Biochemist: What surface of the target, antibiotic biosynthesis monooxygenase, does this nanobody cover?

The target sequence: MYAFTQDVPIDAAFYQRIIDGLGDDVPDGLISHLAFELPDGGLRYVDVWESEAHWDRFSEERLHPVVHPLLAELLGAAPPEPPRTELSAVDHWGATGRTRPVRAAGS

The starting binder: EVQLVESGGGLVQPGRSLTLSCAASGFISSFNFLGWYRQAPGKQRELVAAIMGDFIYYADSVKGRFTISRDNAKNSIYLQMNSLRPEDTALYYCAAAKFSEMKKYWGQGTQVTVSS

The two are predicted to dock like this:
């Protein structure tokens, strides 16, 4: 299990552009993705993945090909993404896909 | 529309400091990205420093020497440039962007020349 938080300086409208570019397929290995608006602007992600390798694959193969062109168009550059804060999971309660085969990632 | 006006450029000796200022005609708090770019003669424009929410970026060539800051009350963005080198000679531009609108605004630039 690989869990983290990440604060990103984008708003919900730009987030929607990213989501539109990703399409509807739930990423392999995603357990939970939450995106919250912060009071002072920006978003906070809270992510749980089956492994860091699942996140790395999604990040490189699907997320960056969508995000990097948007940033290059807007900024003329792709600055480094904000850091992730890794979390040590103590417990996780929830049921996604209890009516489906074990491996259906929610979000 | 939003206008950005840079000031504070000039001719300075190597090892000295300069502070660049960028005054905005609108609220800078409405932008997700505030940045300084530079373009040296014969070079492509490069991002030097940026504020993206609470996250601050510096290009490797200026890290430890330059500091970006903002003052929302004055609608102003600053670049403190210390330990200036001849290779910092460039036209410096202020930029602001709104990610939701895919819109970026540029200043006209201020010249910084570092020479003996």
């Amino acid at each position: 299990m690989y869990a983290f938080t990440q604060d990103v300086p984008i708003d919900a409208a730009f987030y929607q552009r990213i989501i539109d570019g990703l399409g509807d397929d739930v990423p392999d290995g995603l357990i939970s993705h939450l995106a919250f608006e912060l009071p002072d602007g920006g978003l906070r992600y809270v992510d749980v993945w089956e492994s860091e390798a699942h996140w790395d694959r999604f990040s490189e193969e699907r997320l960056h090909p969508v995000v990097h062109p948007l940033l290059a168009e807007l900024l003329g550059a792709a600055p480094p993404e904000p850091p992730r804060t890794e979390l040590s999971a103590v417990d996780h309660w929830g049921a996604t896909g209890r009516t489906r085969p074990v491996r259906a990632a929610g979000s | 529309e939003v206008q950005l006006v840079e000031s504070g450029g000039g001719l300075v000796q190597p090892g000295r400091s300069l502070t660049l200022s960028c005054a905005a005609s609108g609220f800078i708090s409405s932008f997700n990205f505030l940045g300084w770019y530079r373009q040296a003669p014969g070079k492509q424009r490069e991002l030097v420093a940026a504020i993206m929410g609470d996250f601050i970026y510096y290009a490797d060539s200026v890290k430890g020497r330059f500091t970006i800051s903002r003052d929302n009350a004055k609608n102003s963005i600053y670049l403190q440039m210390n330990s200036l080198r001849p290779e910092d000679t460039a036209l410096y531009y202020c930029a602001a962007a709104k990610f939701s609108e895919m819109k970026k605004y540029w200043g006209q630039g201020t010249q910084v020349t570092v020479s003996s």

Structural biologist: A largely hydrophobic patch, where target helices bearing F14, R17, L74 and L75 meet loops bearing P9, D11 and the proline-rich stretch from P79 to P83. Numbering is sequential along each chain, not by an antibody scheme. Every structure and outcome here is a computed prediction, not a laboratory measurement.

Biochemist: In the binder's CDR3, F99 sits against target P9, I10, F14, L74 and L75, while E101 has no stable partner. How does F99Y/E101R alter the interaction?

Structural biologist: The predicted interaction is diminished, so the starting design remains the current lead. Y99 loses L75, and R101 finds no stable partner either. A hydroxyl may suit this greasy pocket poorly, but the two changes cannot be separated.

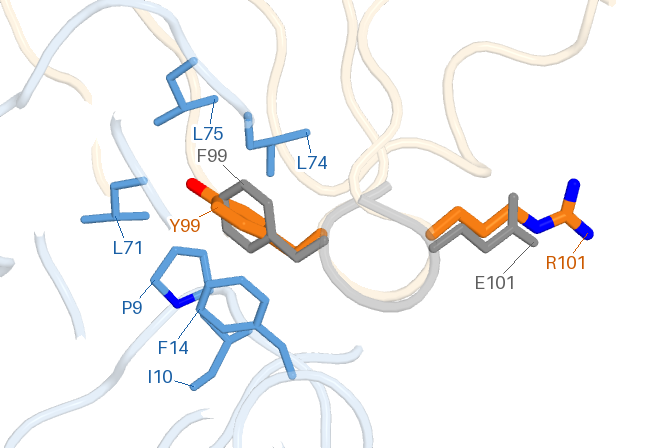
F99Y/E101R near target P9, I10, F14, L74 and L75, with old side chains gray, new ones orange and target residues blue. Only one of the repeated predictions is pictured each time, with dashes for its possible hydrogen bonds; only those that persist from model to model count as bonds in the text.

Biochemist: Binder S100, in CDR3, hydrogen-bonds to target D11. Were the binder to carry S100G, how would it fare?

Structural biologist: Likely better, and this variant becomes the current lead. The G100 backbone bonds to both target D11 and R17, although binder K104 stops resting against target L75. Removing the side chain may let the backbone settle closer.

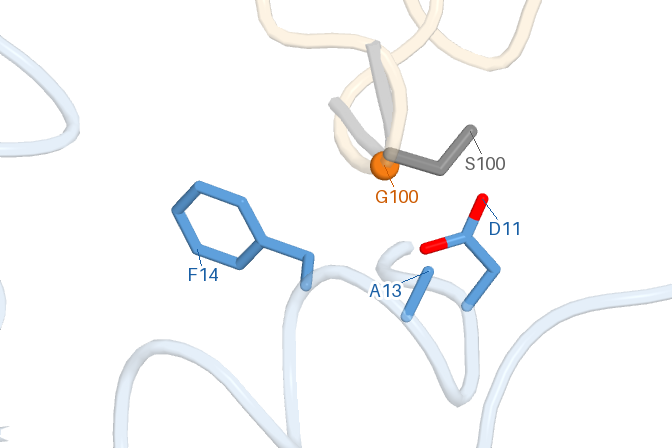
S100G beside target D11, A13 and F14.

Biochemist: Binder N32, in CDR1, grazes target P9 and D11, while M102, in CDR3, lies against target F14, R17, L70, E73 and L74. True or false: N32F/M102K is predicted to bind less tightly than the current lead.

Structural biologist: True, and by a large margin. The binder can no longer be placed with confidence, so there are no new contacts to interpret. Burying lysine's charge near target R17 is a plausible cause, but the bulkier F32 could contribute.

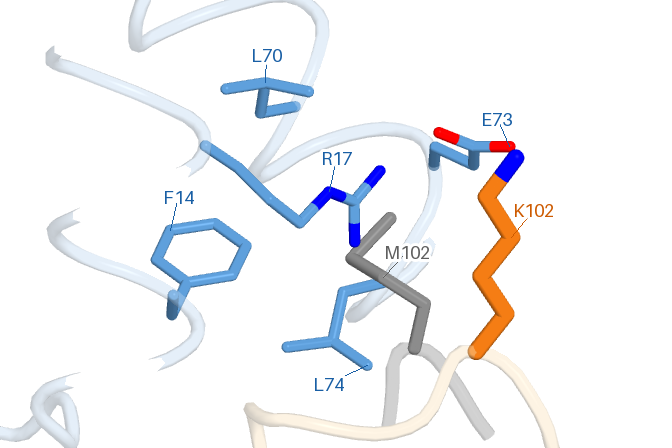
M102K among target F14, R17, L70, E73 and L74.

Biochemist: Binder G100 bonds through its backbone to target D11 and R17. What does G100K do to the interaction?

Structural biologist: It is predicted to weaken it. K100 only brushes target D11, A13 and R17, and binder M102 loses target L70. Lysine might seem a natural partner for aspartate, but its bulk probably displaces the loop.

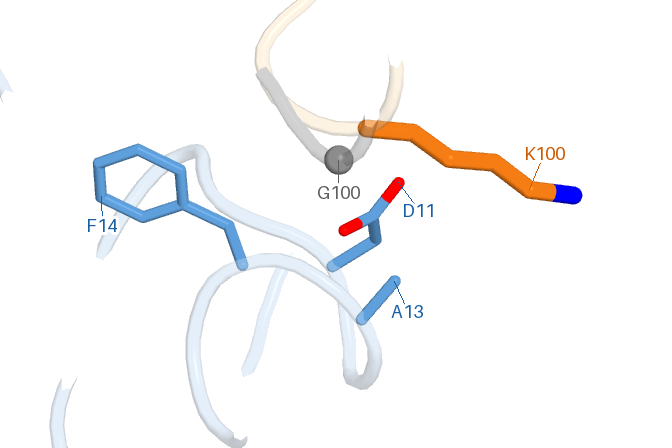
G100K with target D11, A13 and F14.

Biochemist: Binder M102 spans target F14, R17, L70, E73 and L74. How would M102L fare against the current lead?

Structural biologist: Likely worse. Leucine keeps only F14 and R17. Binder G100 also loses its bond to R17, and binder K104 its bond to the target's L75 backbone. Hydrophobicity alone seems insufficient, since branched leucine lacks methionine's flexible reach.

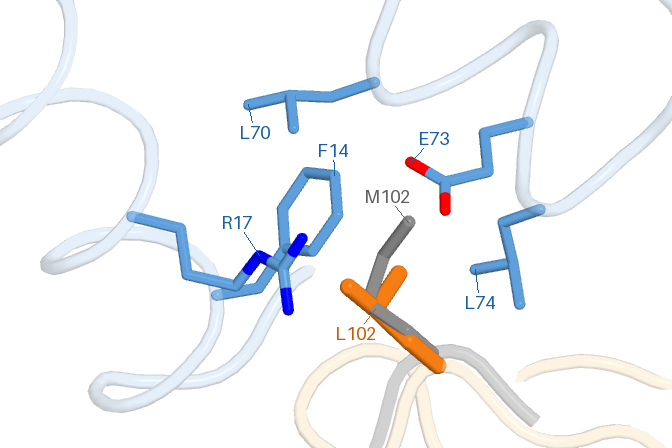
M102L with target F14, R17, L70, E73 and L74.

Biochemist: In CDR1, binder F33 leans on target L75. True or false: F33L loosens the predicted binding.

Structural biologist: False; modelled binding is roughly equal, and the current lead keeps F33. L33 touches target L74 and L75, binder N32 gains a bond to target D11, and binder F55 reaches target P9. However, L75 loses its contact with binder F99 and its bond from binder K104. The gains and losses may cancel.

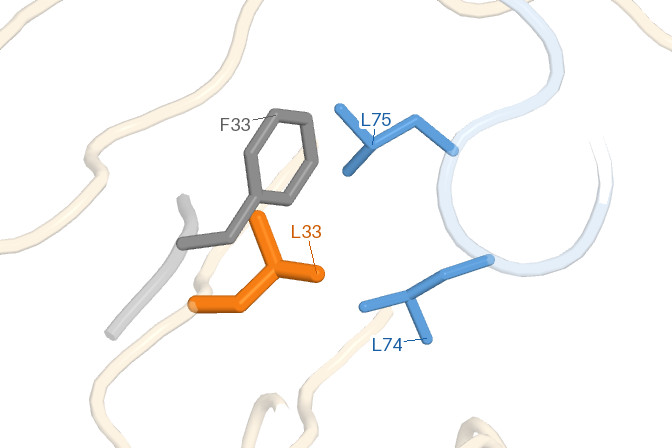
F33L beside target L74 and L75.

Biochemist: Binder F99 now nestles among target I10, F14, L71, L74 and L75. How does F99I affect the interaction?

Structural biologist: The computed interaction is diminished. Isoleucine retains only F14 and L74, and binder G100 loses its backbone bond to target D11. The smaller, branched side chain probably cannot fill the space that the ring occupies.

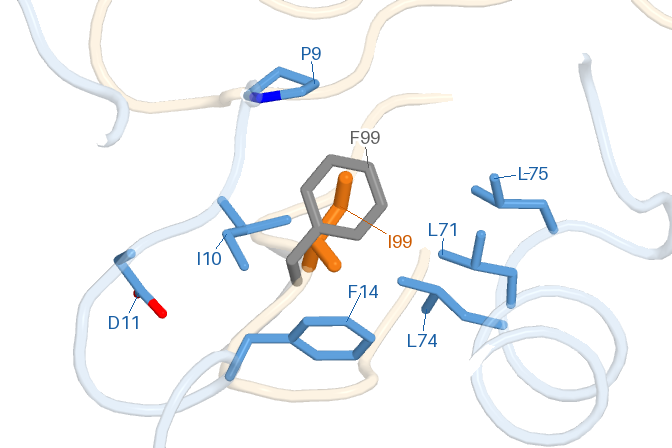
F99I among target P9, I10, D11, F14, L71, L74 and L75.

Biochemist: Suppose the binder carried M102Q, replacing the methionine that stretches from target F14 and R17 to L70, E73 and L74. How would it compare?

Structural biologist: Likely worse than the current lead. Q102 touches F14 and R17 and hydrogen-bonds to R17, but loses the rest, while binder G100 gives up its own R17 bond. Glutamine has similar length, yet its polar tip probably suits the target's leucines poorly.

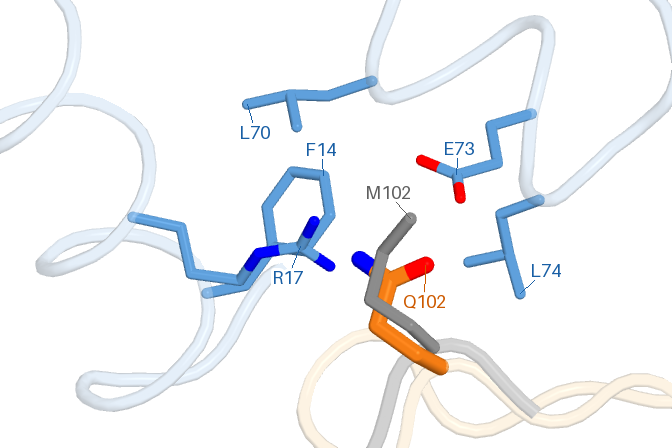
M102Q near target F14, R17, L70, E73 and L74.

Biochemist: Binder M52, in CDR2, contacts target P9 and P79. Binder K104, in CDR3, touches target L74 and bonds to the backbone of L74 and L75. True or false: M52W/K104P is expected to bind less tightly.

Structural biologist: True, predicted binding is weaker. W52 keeps both prolines, adds target P82 and bonds to the P9 backbone, while binder framework residue L47 shifts from target A77 to P79. P104 still touches L74 but loses both bonds, and binder G100 loses target R17. Proline may distort CDR3, though neither change is tested alone.

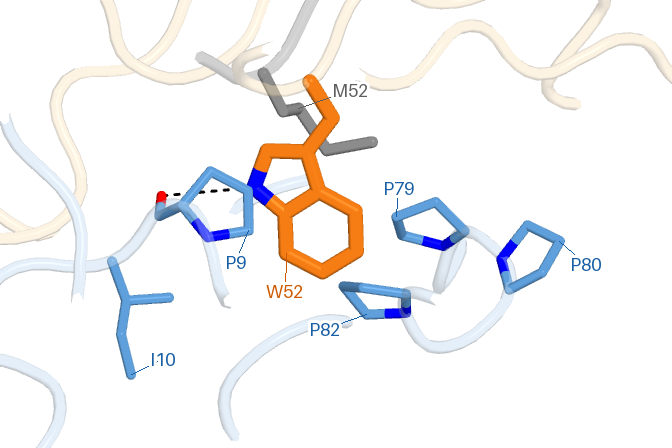
M52W with target P9, I10, P79, P80 and P82.

Biochemist: Binder F55, in CDR2, rests on target P82 and P83. How does F55A alter the interaction?

Structural biologist: It is diminished in the prediction. Alanine makes no lasting contact, and binder K104 loses its bond to the target's L75 backbone. A methyl group seems too short to reach the prolines.

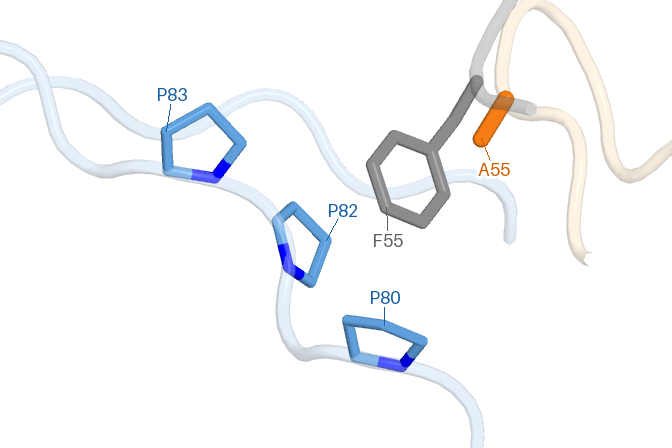
F55A beside target P80, P82 and P83.

Biochemist: Binder F31, in CDR1, has no stable contact, while K104 touches target L74 and bonds to the L74 and L75 backbone. How would F31Y/K104I fare?

Structural biologist: Likely better, and both changes join S100G in the current lead. Y31 also lacks a stable contact, while I104 trades lysine's interactions for packing against L75. A nonpolar side chain may suit that leucine surface, but an indirect contribution from Y31 cannot be excluded.

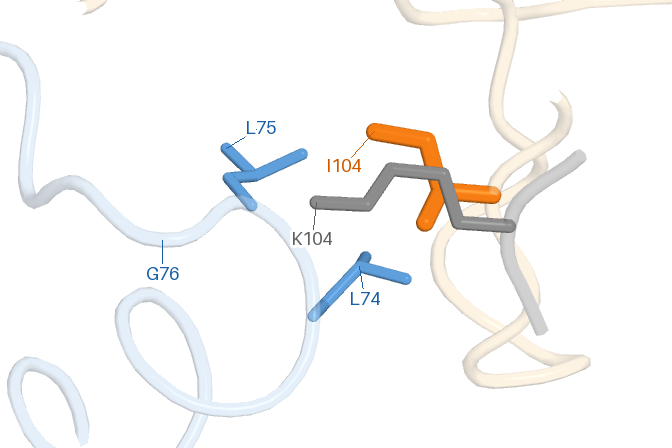
K104I beside target L74, L75 and G76.

Biochemist: Binder G100 still has its backbone bonds to target D11 and R17. True or false: G100H is predicted to bind less tightly than the current lead.

Structural biologist: True, modelled binding is looser. H100 bonds to D11 and lies against it and target A13, but the R17 bond disappears, and binder F99 loses target L71. The ring may crowd the loop out of position.

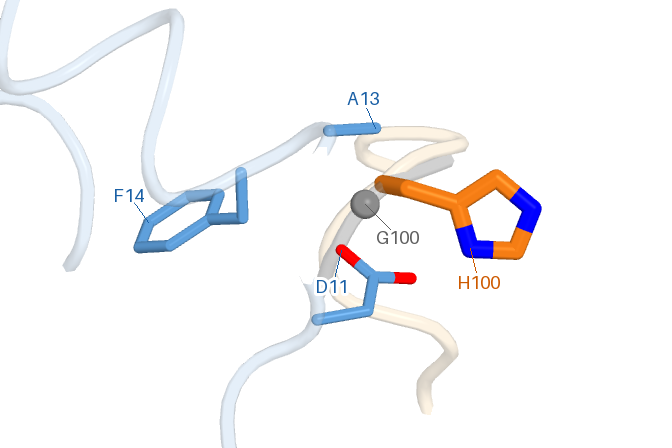
G100H near target D11, A13 and F14.

Biochemist: In CDR3, binder K98 only skims target L74. What does K98S do to the interaction?

Structural biologist: The predicted interaction is enhanced, making this the current lead. S98 also just skims L74. Binder N32 now packs against target P9, and binder A97 against L74, while binder Y37 and F99 lose packing with target L75, and F99 with target L71. A smaller residue may let the loops resettle, but the contacts don't clearly explain the gain.

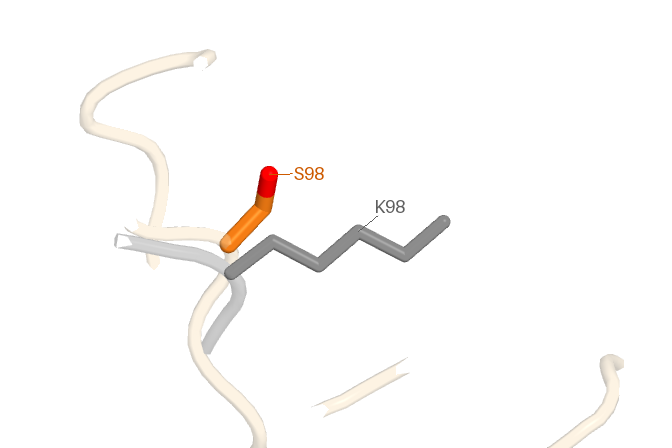
K98S, with no target residue close enough to be drawn.

Biochemist: Binder G100 now bonds through its backbone to target D11 alone. Were the binder to carry G100D, how would it fare?

Structural biologist: Likely worse. D100 makes backbone bonds to target D11 and R17, but presses its negative charge close to that of D11, and binder F99 loses target P9. Repulsion probably adds to the cost of having a side chain here.

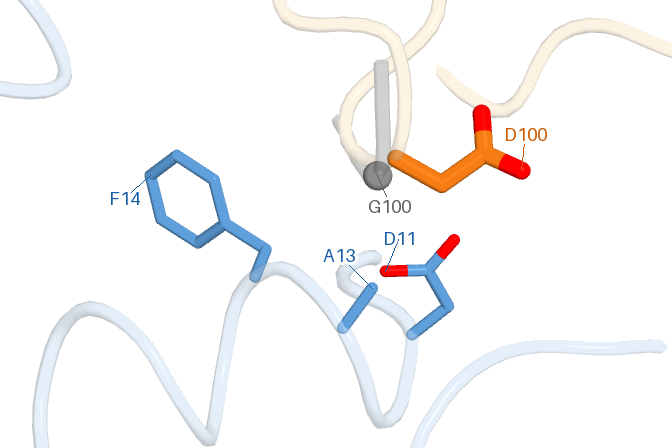
G100D with target D11, A13 and F14.

Biochemist: Binder F33 still contacts target L75. True or false: F33L, now alongside F31Y, K98S and K104I, weakens predicted binding.

Structural biologist: True, it is expected to bind less tightly. L33 keeps L75, binder F99 regains it, and binder Y37 bonds to the target's A77 backbone. But binder N32 loses its bond and packing with target P9, and binder A97 loses target L74. Both packing contacts arrived with K98S, which may explain why a previously neutral change now has a cost.

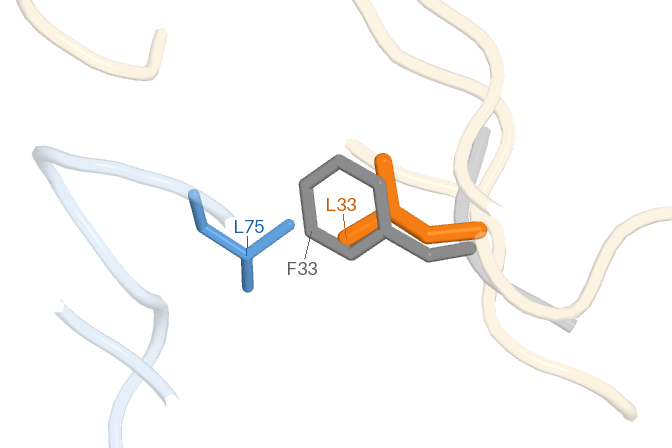
F33L next to target L75.

Biochemist: Binder F55 now covers target P80, P82 and P83. How does F55R alter the interaction?

Structural biologist: The predicted interaction is about as strong, so the current lead keeps F55. R55 touches only P83, and binder L47 loses target P79. Arginine's long chain may offer reach that alanine lacks, though the contacts don't explain why these losses are tolerated.

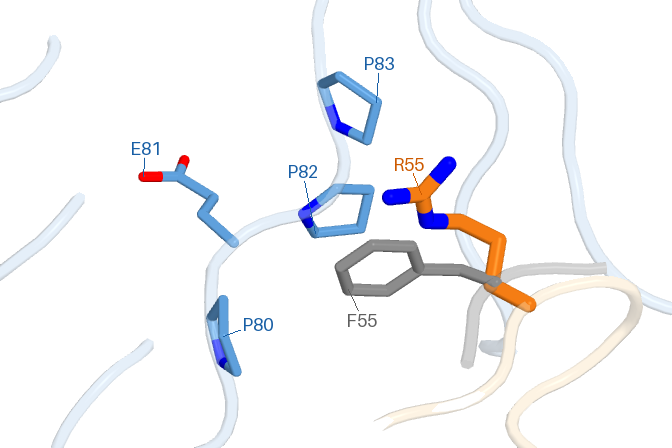
F55R beside target P80, E81, P82 and P83.

Biochemist: Which design comes out best overall?

Structural biologist: The one carrying F31Y/K98S/S100G/K104I. It is predicted to be far better than the start, with a confidently modelled interface.

Its sequence: EVQLVESGGGLVQPGRSLTLSCAASGFISSYNFLGWYRQAPGKQRELVAAIMGDFIYYADSVKGRFTISRDNAKNSIYLQMNSLRPEDTALYYCAAASFGEMKIYWGQGTQVTVSS

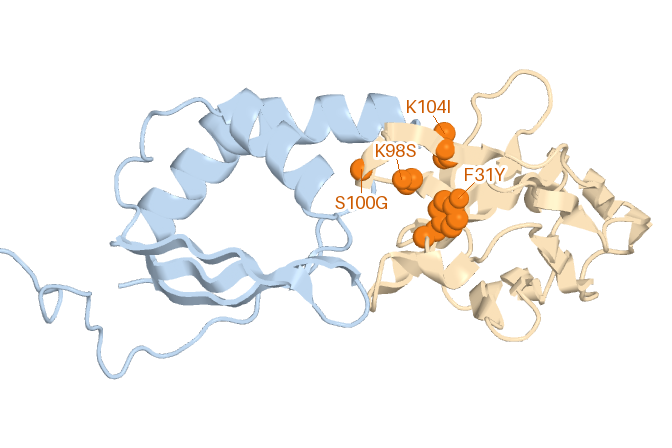
The whole final complex, with the target pale blue, the binder pale orange and side chains that differ from the start as orange spheres.

Biochemist: So what does this target want from a binder?

Structural biologist: The predictions favor a closely fitted, mostly hydrophobic CDR3: phenylalanine at 99 against target P9, I10, F14 and L74, glycine at 100 offering its backbone to target D11, and methionine at 102 reaching from target F14 to L70 and L74. They prefer serine to lysine at 98, and favor isoleucine at 104, at least together with Y31.

Around that core, binder N32 meets target P9, binder F33 and Y37 engage target L75, and binder L47, M52, F55 and Y57 cover the proline-rich loop. Position 55 appears to need a large side chain, though not necessarily an aromatic one.

The predictions argue against bulky or charged residues at binder position 100, isoleucine at 99, shorter or polar replacements at 102, alanine at 55 and, in the final setting, leucine at 33. On this surface, an added hydrogen bond does not appear to make up for lost hydrophobic packing or for like charges forced together.